# A helical minibinder against phosphoglycolate phosphatase

The surface covered by the binder was a stretch of loops and short helical segments on phosphoglycolate phosphatase from Alteromonadaceae, where acidic side chains lay among aromatic and aliphatic ones. The 72-residue minibinder faced it with its second and third helices. All structures and effects on binding described here came from a prediction model, not from laboratory tests.

Target sequence: MNLDGVKGVIFDLDGTLVESSLDFTIMRKTIGCPLDEDILTFVDAIDCERKKADAHNTILQHELDDARNAKWLSIGQKMVEKAQEHNLPMAIVTRNCREATAIKLANNNIPIDYVLTREDAPAKPDPTALLMVAKEWQLQPADCLYVGDFIYDQQAAENAGMQWLMV

Starting binder sequence: MIKFVLKLAKYALKTGDVKLFFKAKKVFNKLINEAQKNGINKKLIQRYISKYQKYRSKFYKKYKEEIIEYLQ

This is the structural model for those sequences.
């Protein structure tokens, strides 16, 4: 990880700092989400409030089950350590819910306090969460590095005008 | 080309080939980004993403120890 020209580092959680074993097949089947739709987008579009709440609860329960067993990735630990050595501010931006995120951070003693979750902003690839972090740090987006493992992460960073690294 | 890379990810899942899986991941991300920039059908792209997400999750669950060793 090259930190030249970087004044703040933002990390994705799943597949970047911690492993992720969410069962998308079972989750989609339970909710009735087709393969050609993003699951969060699909659930937000449900007209019936009871069905929408049930779908959100299904997602929540699967995320909590995943979070209980999620462990640090060694590459994630090394990247966080390097950012600490350079005295850079760090944040997490994730599509996970707040409760699952809290479990993952606590279980692994992840030393990052500034965390934006699904509840805080529109989901990636929307750049809003990343721009909120840059504003809080009083940094230009171009001086921030976003680190993720999936195409949504790269797209969010590009939409925010940030540097990005895919792991 | 995207279907082929998905087949590689599926094969890596079947065989436990961690290096192949991370290679397939890198190429998948590149190809999806290019397809989106070229205006390829959004539903088709999401279908590919959904299949990849399934393989990724199963891979991390099944080969947790091997992934940790590979990424050291």
């Amino acid at each position: 990880m090259n930190l030249d020209g970087v004044k703040g580092v933002i990390f994705d959680l799943d597949g970047t700092l911690v492993e992720s074993s969410l069962d998308f097949t079972i989750m989609r089947k339970t909710i009735g989400c087709p393969l050609d739709e993003d699951i969060l987008t699909f659930v937000d579009a449900i007209d019936c409030e009871r069905k929408k709440a049930d779908a959100h609860n299904t997602i929540l329960q699967h995320e909590l089950d995943d979070a209980r067993n999620a462990k640090w990735l060694s590459i994630g630990q090394k990247m966080v350590e390097k950012a600490q050595e350079h005295n850079l501010p760090m944040a997490i931006v994730t599509r996970n819910c707040r409760e699952a995120t809290a479990i993952k951070l606590a279980n692994n003693n992840i030393p990052i306090d500034y965390v934006l979750t699904r509840e805080d902003a529109p989901a990636k690839p929307d750049p809003t969460a990343l721009l909120m972090v840059a504003k809080e740090w009083q940094l230009q987006p171009a001086d921030c590095l976003y680190v993720g493992d999936f195409i949504y992460d790269q797209q969010a960073a590009e939409n925010a005008g940030m540097q990005w690294l895919m792991v | 080309m995207i279907k082929f890379v998905l087949k590689l990810a599926k094969y890596a899942l079947k065989t436990g080939d961690v290096k192949l899986f991370f290679k397939a991941k890198k190429v998948f991300n590149k190809l999806i980004n290019e397809a989106q920039k070229n205006g390829i059908n959004k539903k088709l792209i999401q279908r590919y993403i959904s299949k990849y997400q399934k393989y990724r999750s199963k891979f991390y669950k099944k080969y947790k120890e091997e992934i940790i060793e590979y990424l050291q």

Each round made changes in the binder and compared the result with the parent sequence, the best design up to that point.

1. Following Lys43Leu + Arg47Pro, predicted binding to the target was greatly reduced. In the third helix, Lys43 had rested against target Asp36, and Arg47 against target Leu35 and Asp36. The variant could not be placed reliably. Removing positive charge beside an acidic loop may have been costly, as may inserting proline, which disrupts a helix's backbone hydrogen bonding.

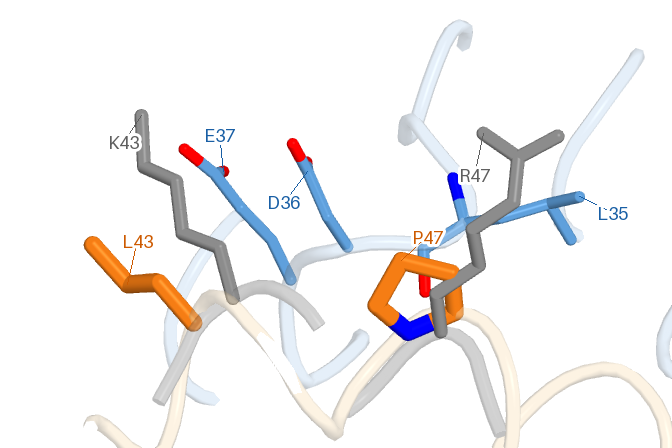
Lys43Leu + Arg47Pro, overlaid on the parent pose near target Leu35, Asp36 and Glu37, with old side chains in gray, new ones in orange and target residues in blue. Throughout, dashed lines are the polar contacts of just the one model drawn; only those that persist from model to model count as bonds in the text.

2. Predicted binding after Ile68Leu + Gln72Tyr was far worse than that of the parent sequence. Ile68 had only grazed target Ser74, while the terminal Gln72 had hydrogen-bonded through its backbone to target Lys78. No dependable pose emerged, and these modest contacts did not explain so large a loss.

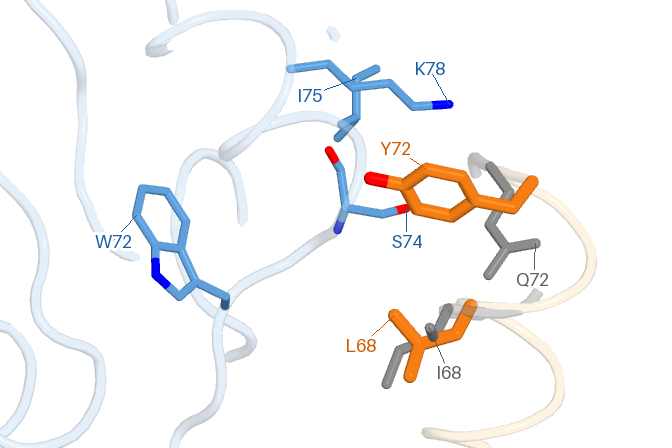
Ile68Leu + Gln72Tyr, overlaid on the parent pose near target Ser74, Ile75 and Lys78.

3. Introduced into the binder, Arg47Ala + Ser50Gln gave a predicted affinity that was severely compromised. Ser50 had lain against target Leu35, hydrogen-bonding to its backbone and to target Arg28. The variant's placement was uncertain. Glutamine may have been too long for this pocket, although alanine also removed the side chain that had met target Leu35 and Asp36.

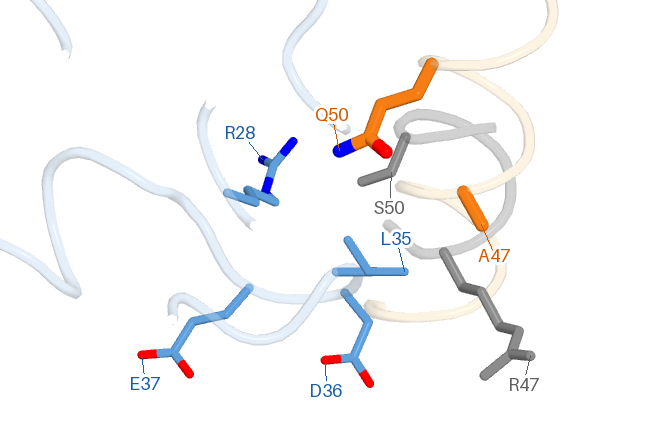
Arg47Ala + Ser50Gln beside target Arg28, Leu35 and Asp36.

4. Modeling suggested that, upon Asn29Gly + Ser57Ala + Lys61Glu, the binder lost much of its affinity. Asn29, in the second helix, had hydrogen-bonded to the backbone of target Asp149 and Ile151. Ser57 had bonded to the backbone of target Leu22 and, like Lys61, touched target Ser21. The new side chains at 29 and 57 could not make such bonds, but without a trustworthy pose no single cause could be assigned.

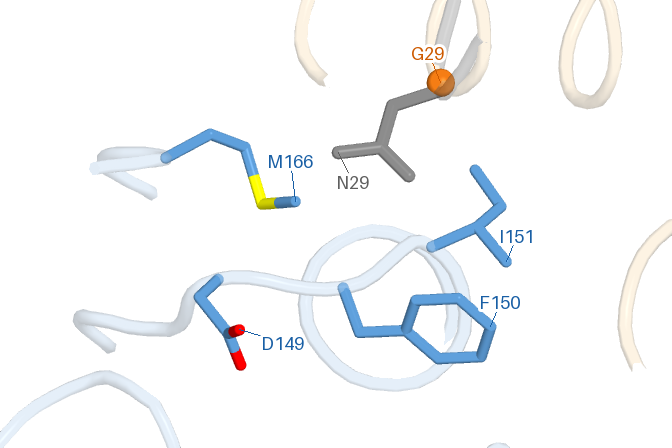
Asn29Gly, overlaid on the parent pose near target Asp149, Phe150 and Ile151.

5. The binder bearing Lys54Ile was predicted to outperform the parent sequence. Lysine, in the third helix, had scarcely reached target Thr25, whereas isoleucine packed against target Phe24. Binder Ser57 also met that ring and binder Lys51 met target Leu35, although Asn29 lost its bond to target Ile151. Covering an aromatic ring with a branched hydrocarbon probably supplied the gain, and the change was carried forward.

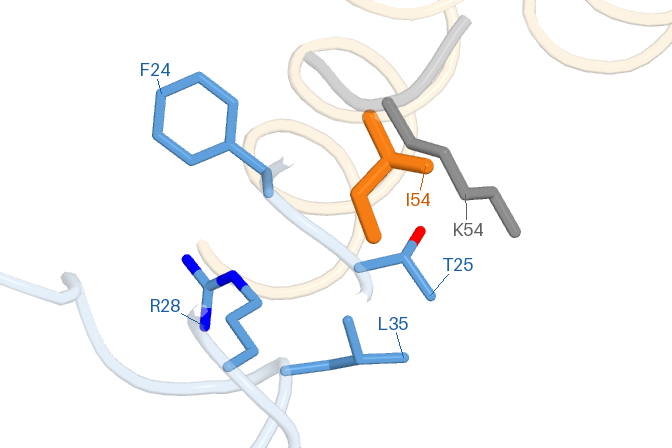
Lys54Ile beside target Phe24, Thr25 and Leu35.

6. Following Asn29Tyr + Leu71Arg, predicted binding was enhanced, and both changes were kept. Asn29 had by then been only loosely engaged. Tyrosine spread over target Asp149, Phe150, Ile151 and Met166 and hydrogen-bonded to the Asp149 backbone, a plausible fit for a ring with a polar tip. Near the binder's C-terminus, Arg71 lay against target Ile75, where leucine had made a backbone bond to target Ser74. The separate contributions remained unknown.

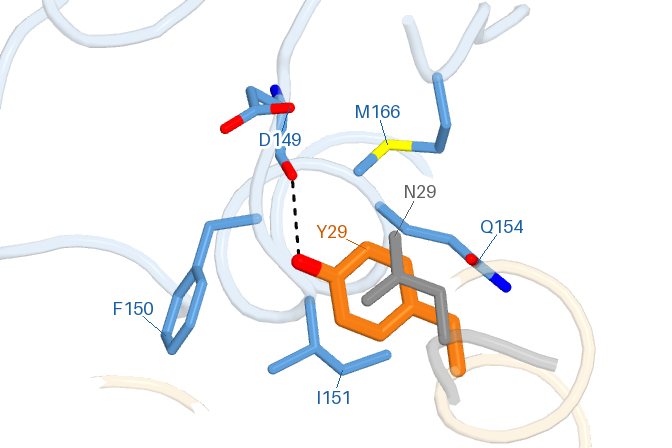
Asn29Tyr beside target Asp149, Phe150, Ile151 and Met166.

7. Predicted binding after Ala9Val + Ile68Glu was better than that of the parent sequence, which this variant replaced. Position 9, in the first helix, made no lasting target contact with either residue. Ile68 had none either, but glutamate hydrogen-bonded to both the side chain and backbone of target Ser74. These bonds were the likelier source of improvement, which came despite a lost salt bridge between binder Arg47 and target Asp36.

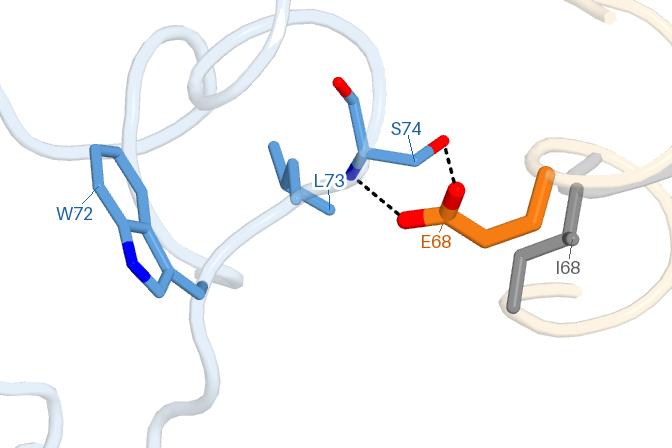
Ile68Glu beside target Trp72, Leu73 and Ser74.

8. Introduced into the binder, Tyr60Arg + Arg71Ile gave a compromised predicted affinity. Arg60 formed a salt bridge with target Asp149, which tyrosine had merely brushed, and Ile71 still touched target Ile75. However, binder Glu68 lost its bond to the target Ser74 backbone and lay near the like-charged target Glu19. That disturbance may have outweighed the new ion pair, and the pair of changes was dropped.

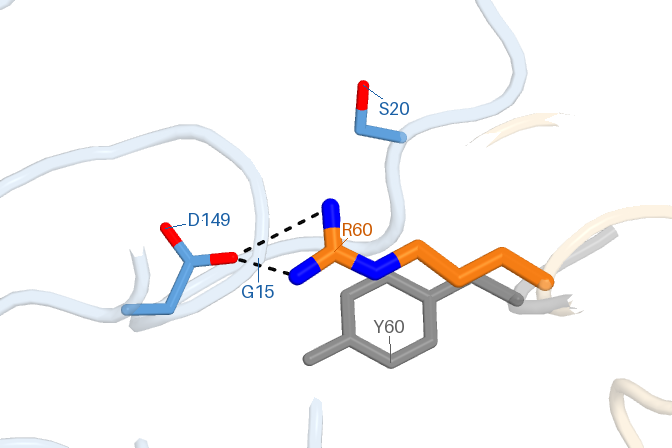
Tyr60Arg beside target Gly15, Ser20 and Asp149.

9. Modeling suggested that, upon Tyr29Val + Ile32Met + Ile54Ala, the binder lost a great deal of affinity. It also adopted a different pose. Val29 met target Met166 and Val167 in place of the Asp149 to Ile151 loop, Met32 met target Met166 instead of skimming Ile151, and Ala54 no longer reached target Phe24. Shrinking the side chains at 29 and 54 together probably removed anchors for the earlier orientation.

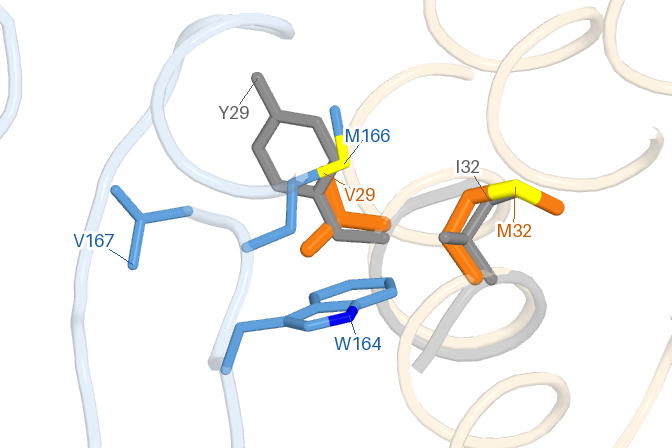
Tyr29Val + Ile32Met near target Trp164, Met166 and Val167, with the parent binder overlaid on the new pose.

10. The binder bearing Gln53Glu performed like the parent sequence in the prediction and was not adopted. Glutamate packed against target Phe24 and Phe150 just as glutamine had. Their near-identical shapes presumably preserved the fit, and the negative charge brought no evident benefit.

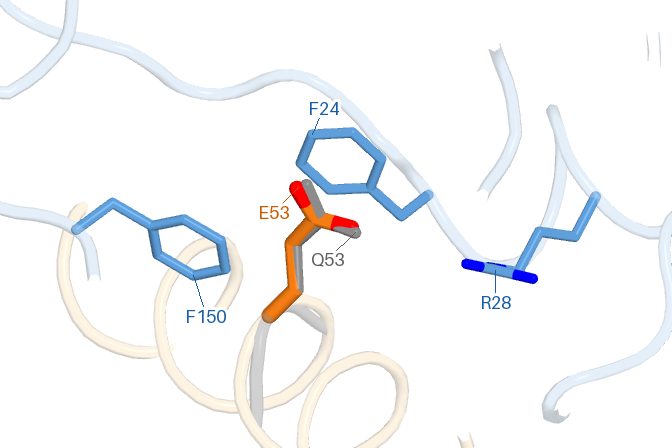
Gln53Glu beside target Phe24, Arg28 and Phe150.

11. Following Gln46Asn + Lys61Phe, predicted binding was essentially unaltered, so the parent sequence stood. Gln46 had spanned target Asp36, Glu37 and Asp38 and hydrogen-bonded to target Tyr152. The shorter asparagine reached only Asp36, bonding to its backbone. Phe61 touched target Ser21 as lysine had. Either both positions were tolerant or their effects cancelled.

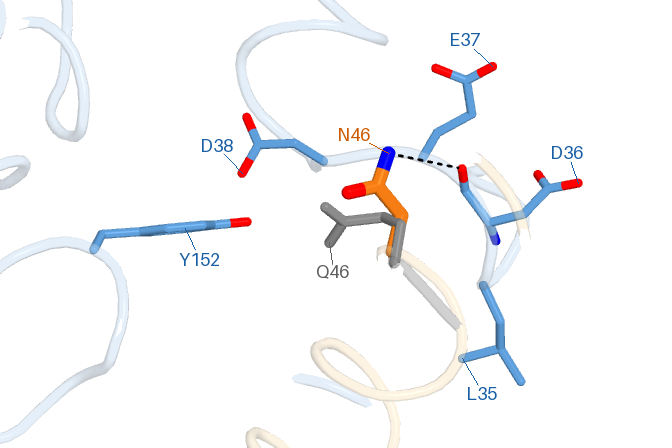
Gln46Asn beside target Asp36, Glu37, Asp38 and Tyr152.

12. Predicted binding after Ile49Arg + Lys64Phe was much worse than that of the parent sequence. Ile49 had nestled against target Phe150, Ile151 and Tyr152, and arginine lost the Phe150 contact while bringing charge into a hydrophobic patch. Phe64 added contacts with target Lys71 and Leu73 but placed an uncharged ring beside target Glu19. Either mismatch could have contributed.

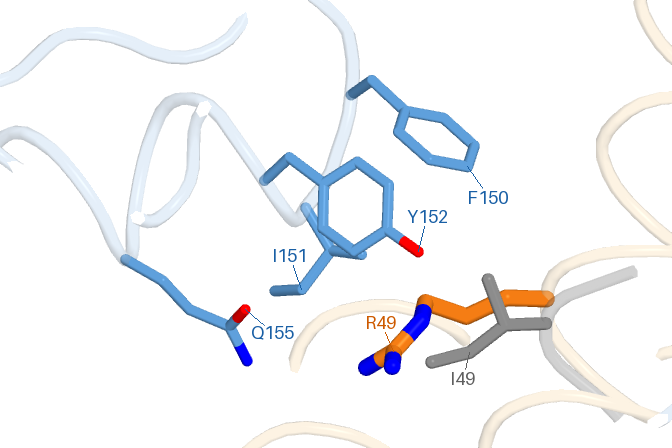
Ile49Arg beside target Phe150, Ile151 and Tyr152.

13. Introduced into the binder, Arg56Trp + Lys61Leu + Arg71Trp gave a lower predicted affinity. Arg56 had formed a salt bridge with target Asp149 and lain against target Phe150, whereas tryptophan hardly reached Asp149. Leu61 still met target Ser21, and Trp71 touched target Leu73 as well as Ile75. Binder Arg47 and Tyr60 gained polar contacts with target Asp36 and Glu19, respectively. These additions apparently did not make up for the loss, most plausibly that at position 56.

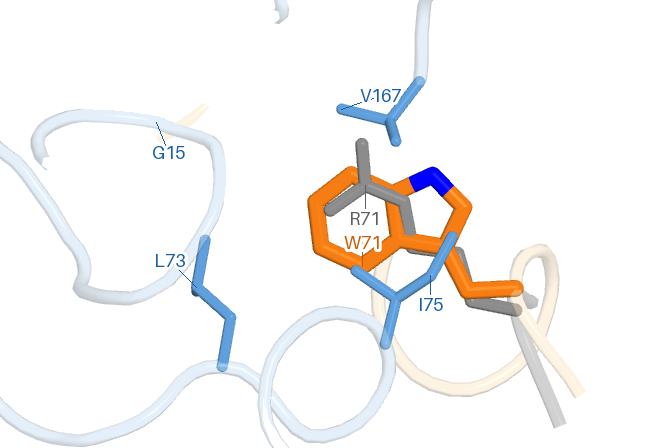
Arg71Trp beside target Leu73, Ile75 and Val167.

14. Modeling suggested that, upon Lys51Glu + Tyr52Phe, the binder gained affinity, and both changes were retained. Glu51 made less contact with target Leu35 than lysine had, while Phe52 packed against target Phe150 as tyrosine had. Removing the hydroxyl might have suited this nonpolar neighbor, but the contacts did not account for the gain.

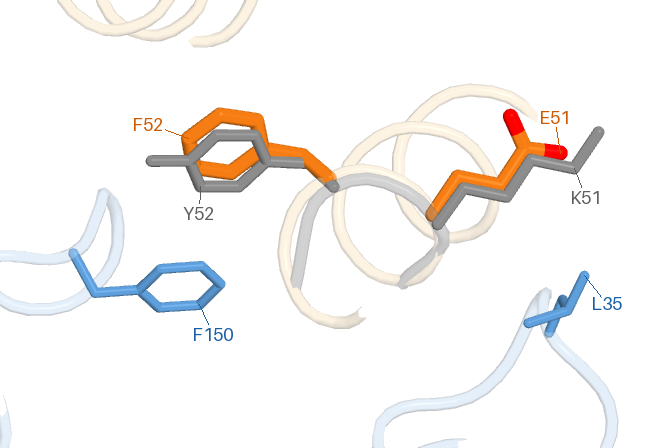
Lys51Glu + Tyr52Phe beside target Leu35 and Phe150.

15. The binder bearing Asn33Thr + Ser57Gly + Glu66Leu was predicted to outperform the parent sequence and took its place. Thr33 hydrogen-bonded to target Gln154, where asparagine had bonded to target Glu158. Gly57 gave up serine's bond to the target Leu22 backbone and its contact with target Phe24. Position 66 stayed clear of the target, and binder Glu68 gained contact with target Leu73. With contacts both won and lost, the source of the improvement was unclear.

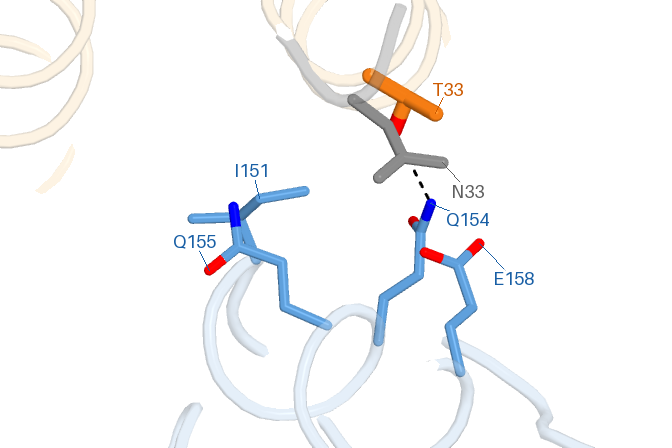
Asn33Thr beside target Ile151, Gln154 and Glu158.

16. Following Gln53Lys + Lys64Val, predicted binding was sharply reduced, and the variant was discarded. Lys53 still lay against target Phe24 and Phe150 but brought its positive charge close to target Arg95. Val64 touched target Glu19 without lysine's salt bridge, and binder Tyr60 lost its hold on target Asp149. Repulsion at 53 would be consistent with the earlier tolerance of glutamate there, although the lost ion pair may have mattered as much.

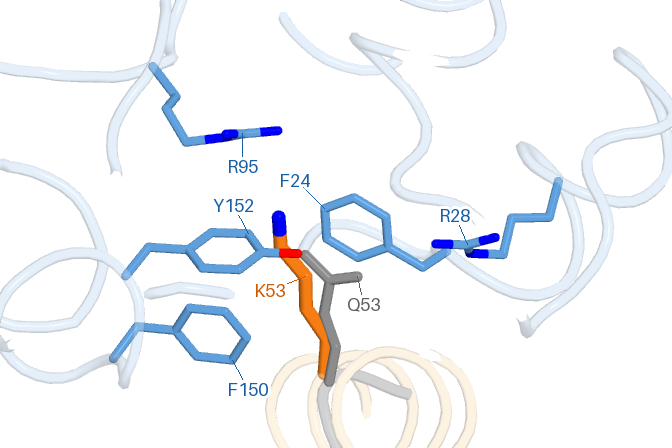
Gln53Lys beside target Phe24, Arg95 and Phe150.

The best design overall was that of round 15, which combined Ala9Val + Asn29Tyr + Asn33Thr + Lys51Glu + Tyr52Phe + Lys54Ile + Ser57Gly + Glu66Leu + Ile68Glu + Leu71Arg. Its interface was modeled with confidence, and its predicted binding was far better than that of the starting binder.

Final binder sequence: MIKFVLKLVKYALKTGDVKLFFKAKKVFYKLITEAQKNGINKKLIQRYISEFQIYRGKFYKKYKELIEEYRQ

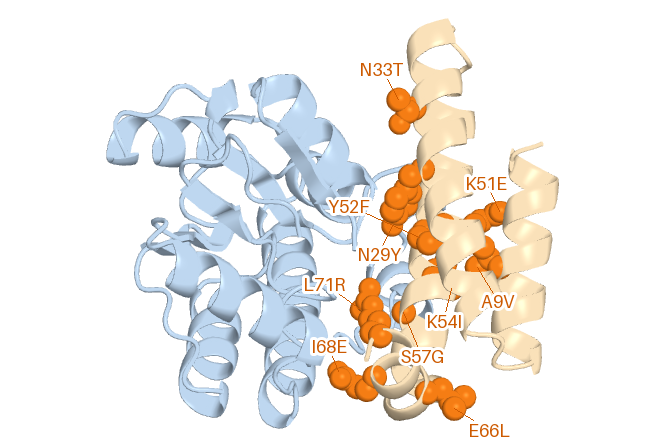
The final complex, with the target in pale blue, the binder in pale orange and side chains that differ from the start as orange spheres.

The predictions favored a binder that covered the target's hydrophobic residues: Tyr29, Ile49 and Phe52 around target Phe150 and Ile151, Ile54 on target Phe24, and Gln53 or glutamate against both phenylalanines. Isoleucine at 54 was the only gain traced to a single change. Around this core, the favored design set positive side chains against target acids, with Lys25 and Arg56 at Asp149, Lys43 and Arg47 by the Asp36 loop, and Lys64 at Glu19. Hydrogen bonds came from the small Ser50 at target Arg28 and Leu35, and from Glu68 at target Ser74.

The predictions disfavored variants with positive charge at 49 or 53, small side chains at 29 and 54, a longer one at 50, proline in the third helix, or hydrophobic replacements for the basic residues at 43, 47, 56, 64 and 71. Each of these came with other changes, so they mark likely hazards whose individual costs remain unknown.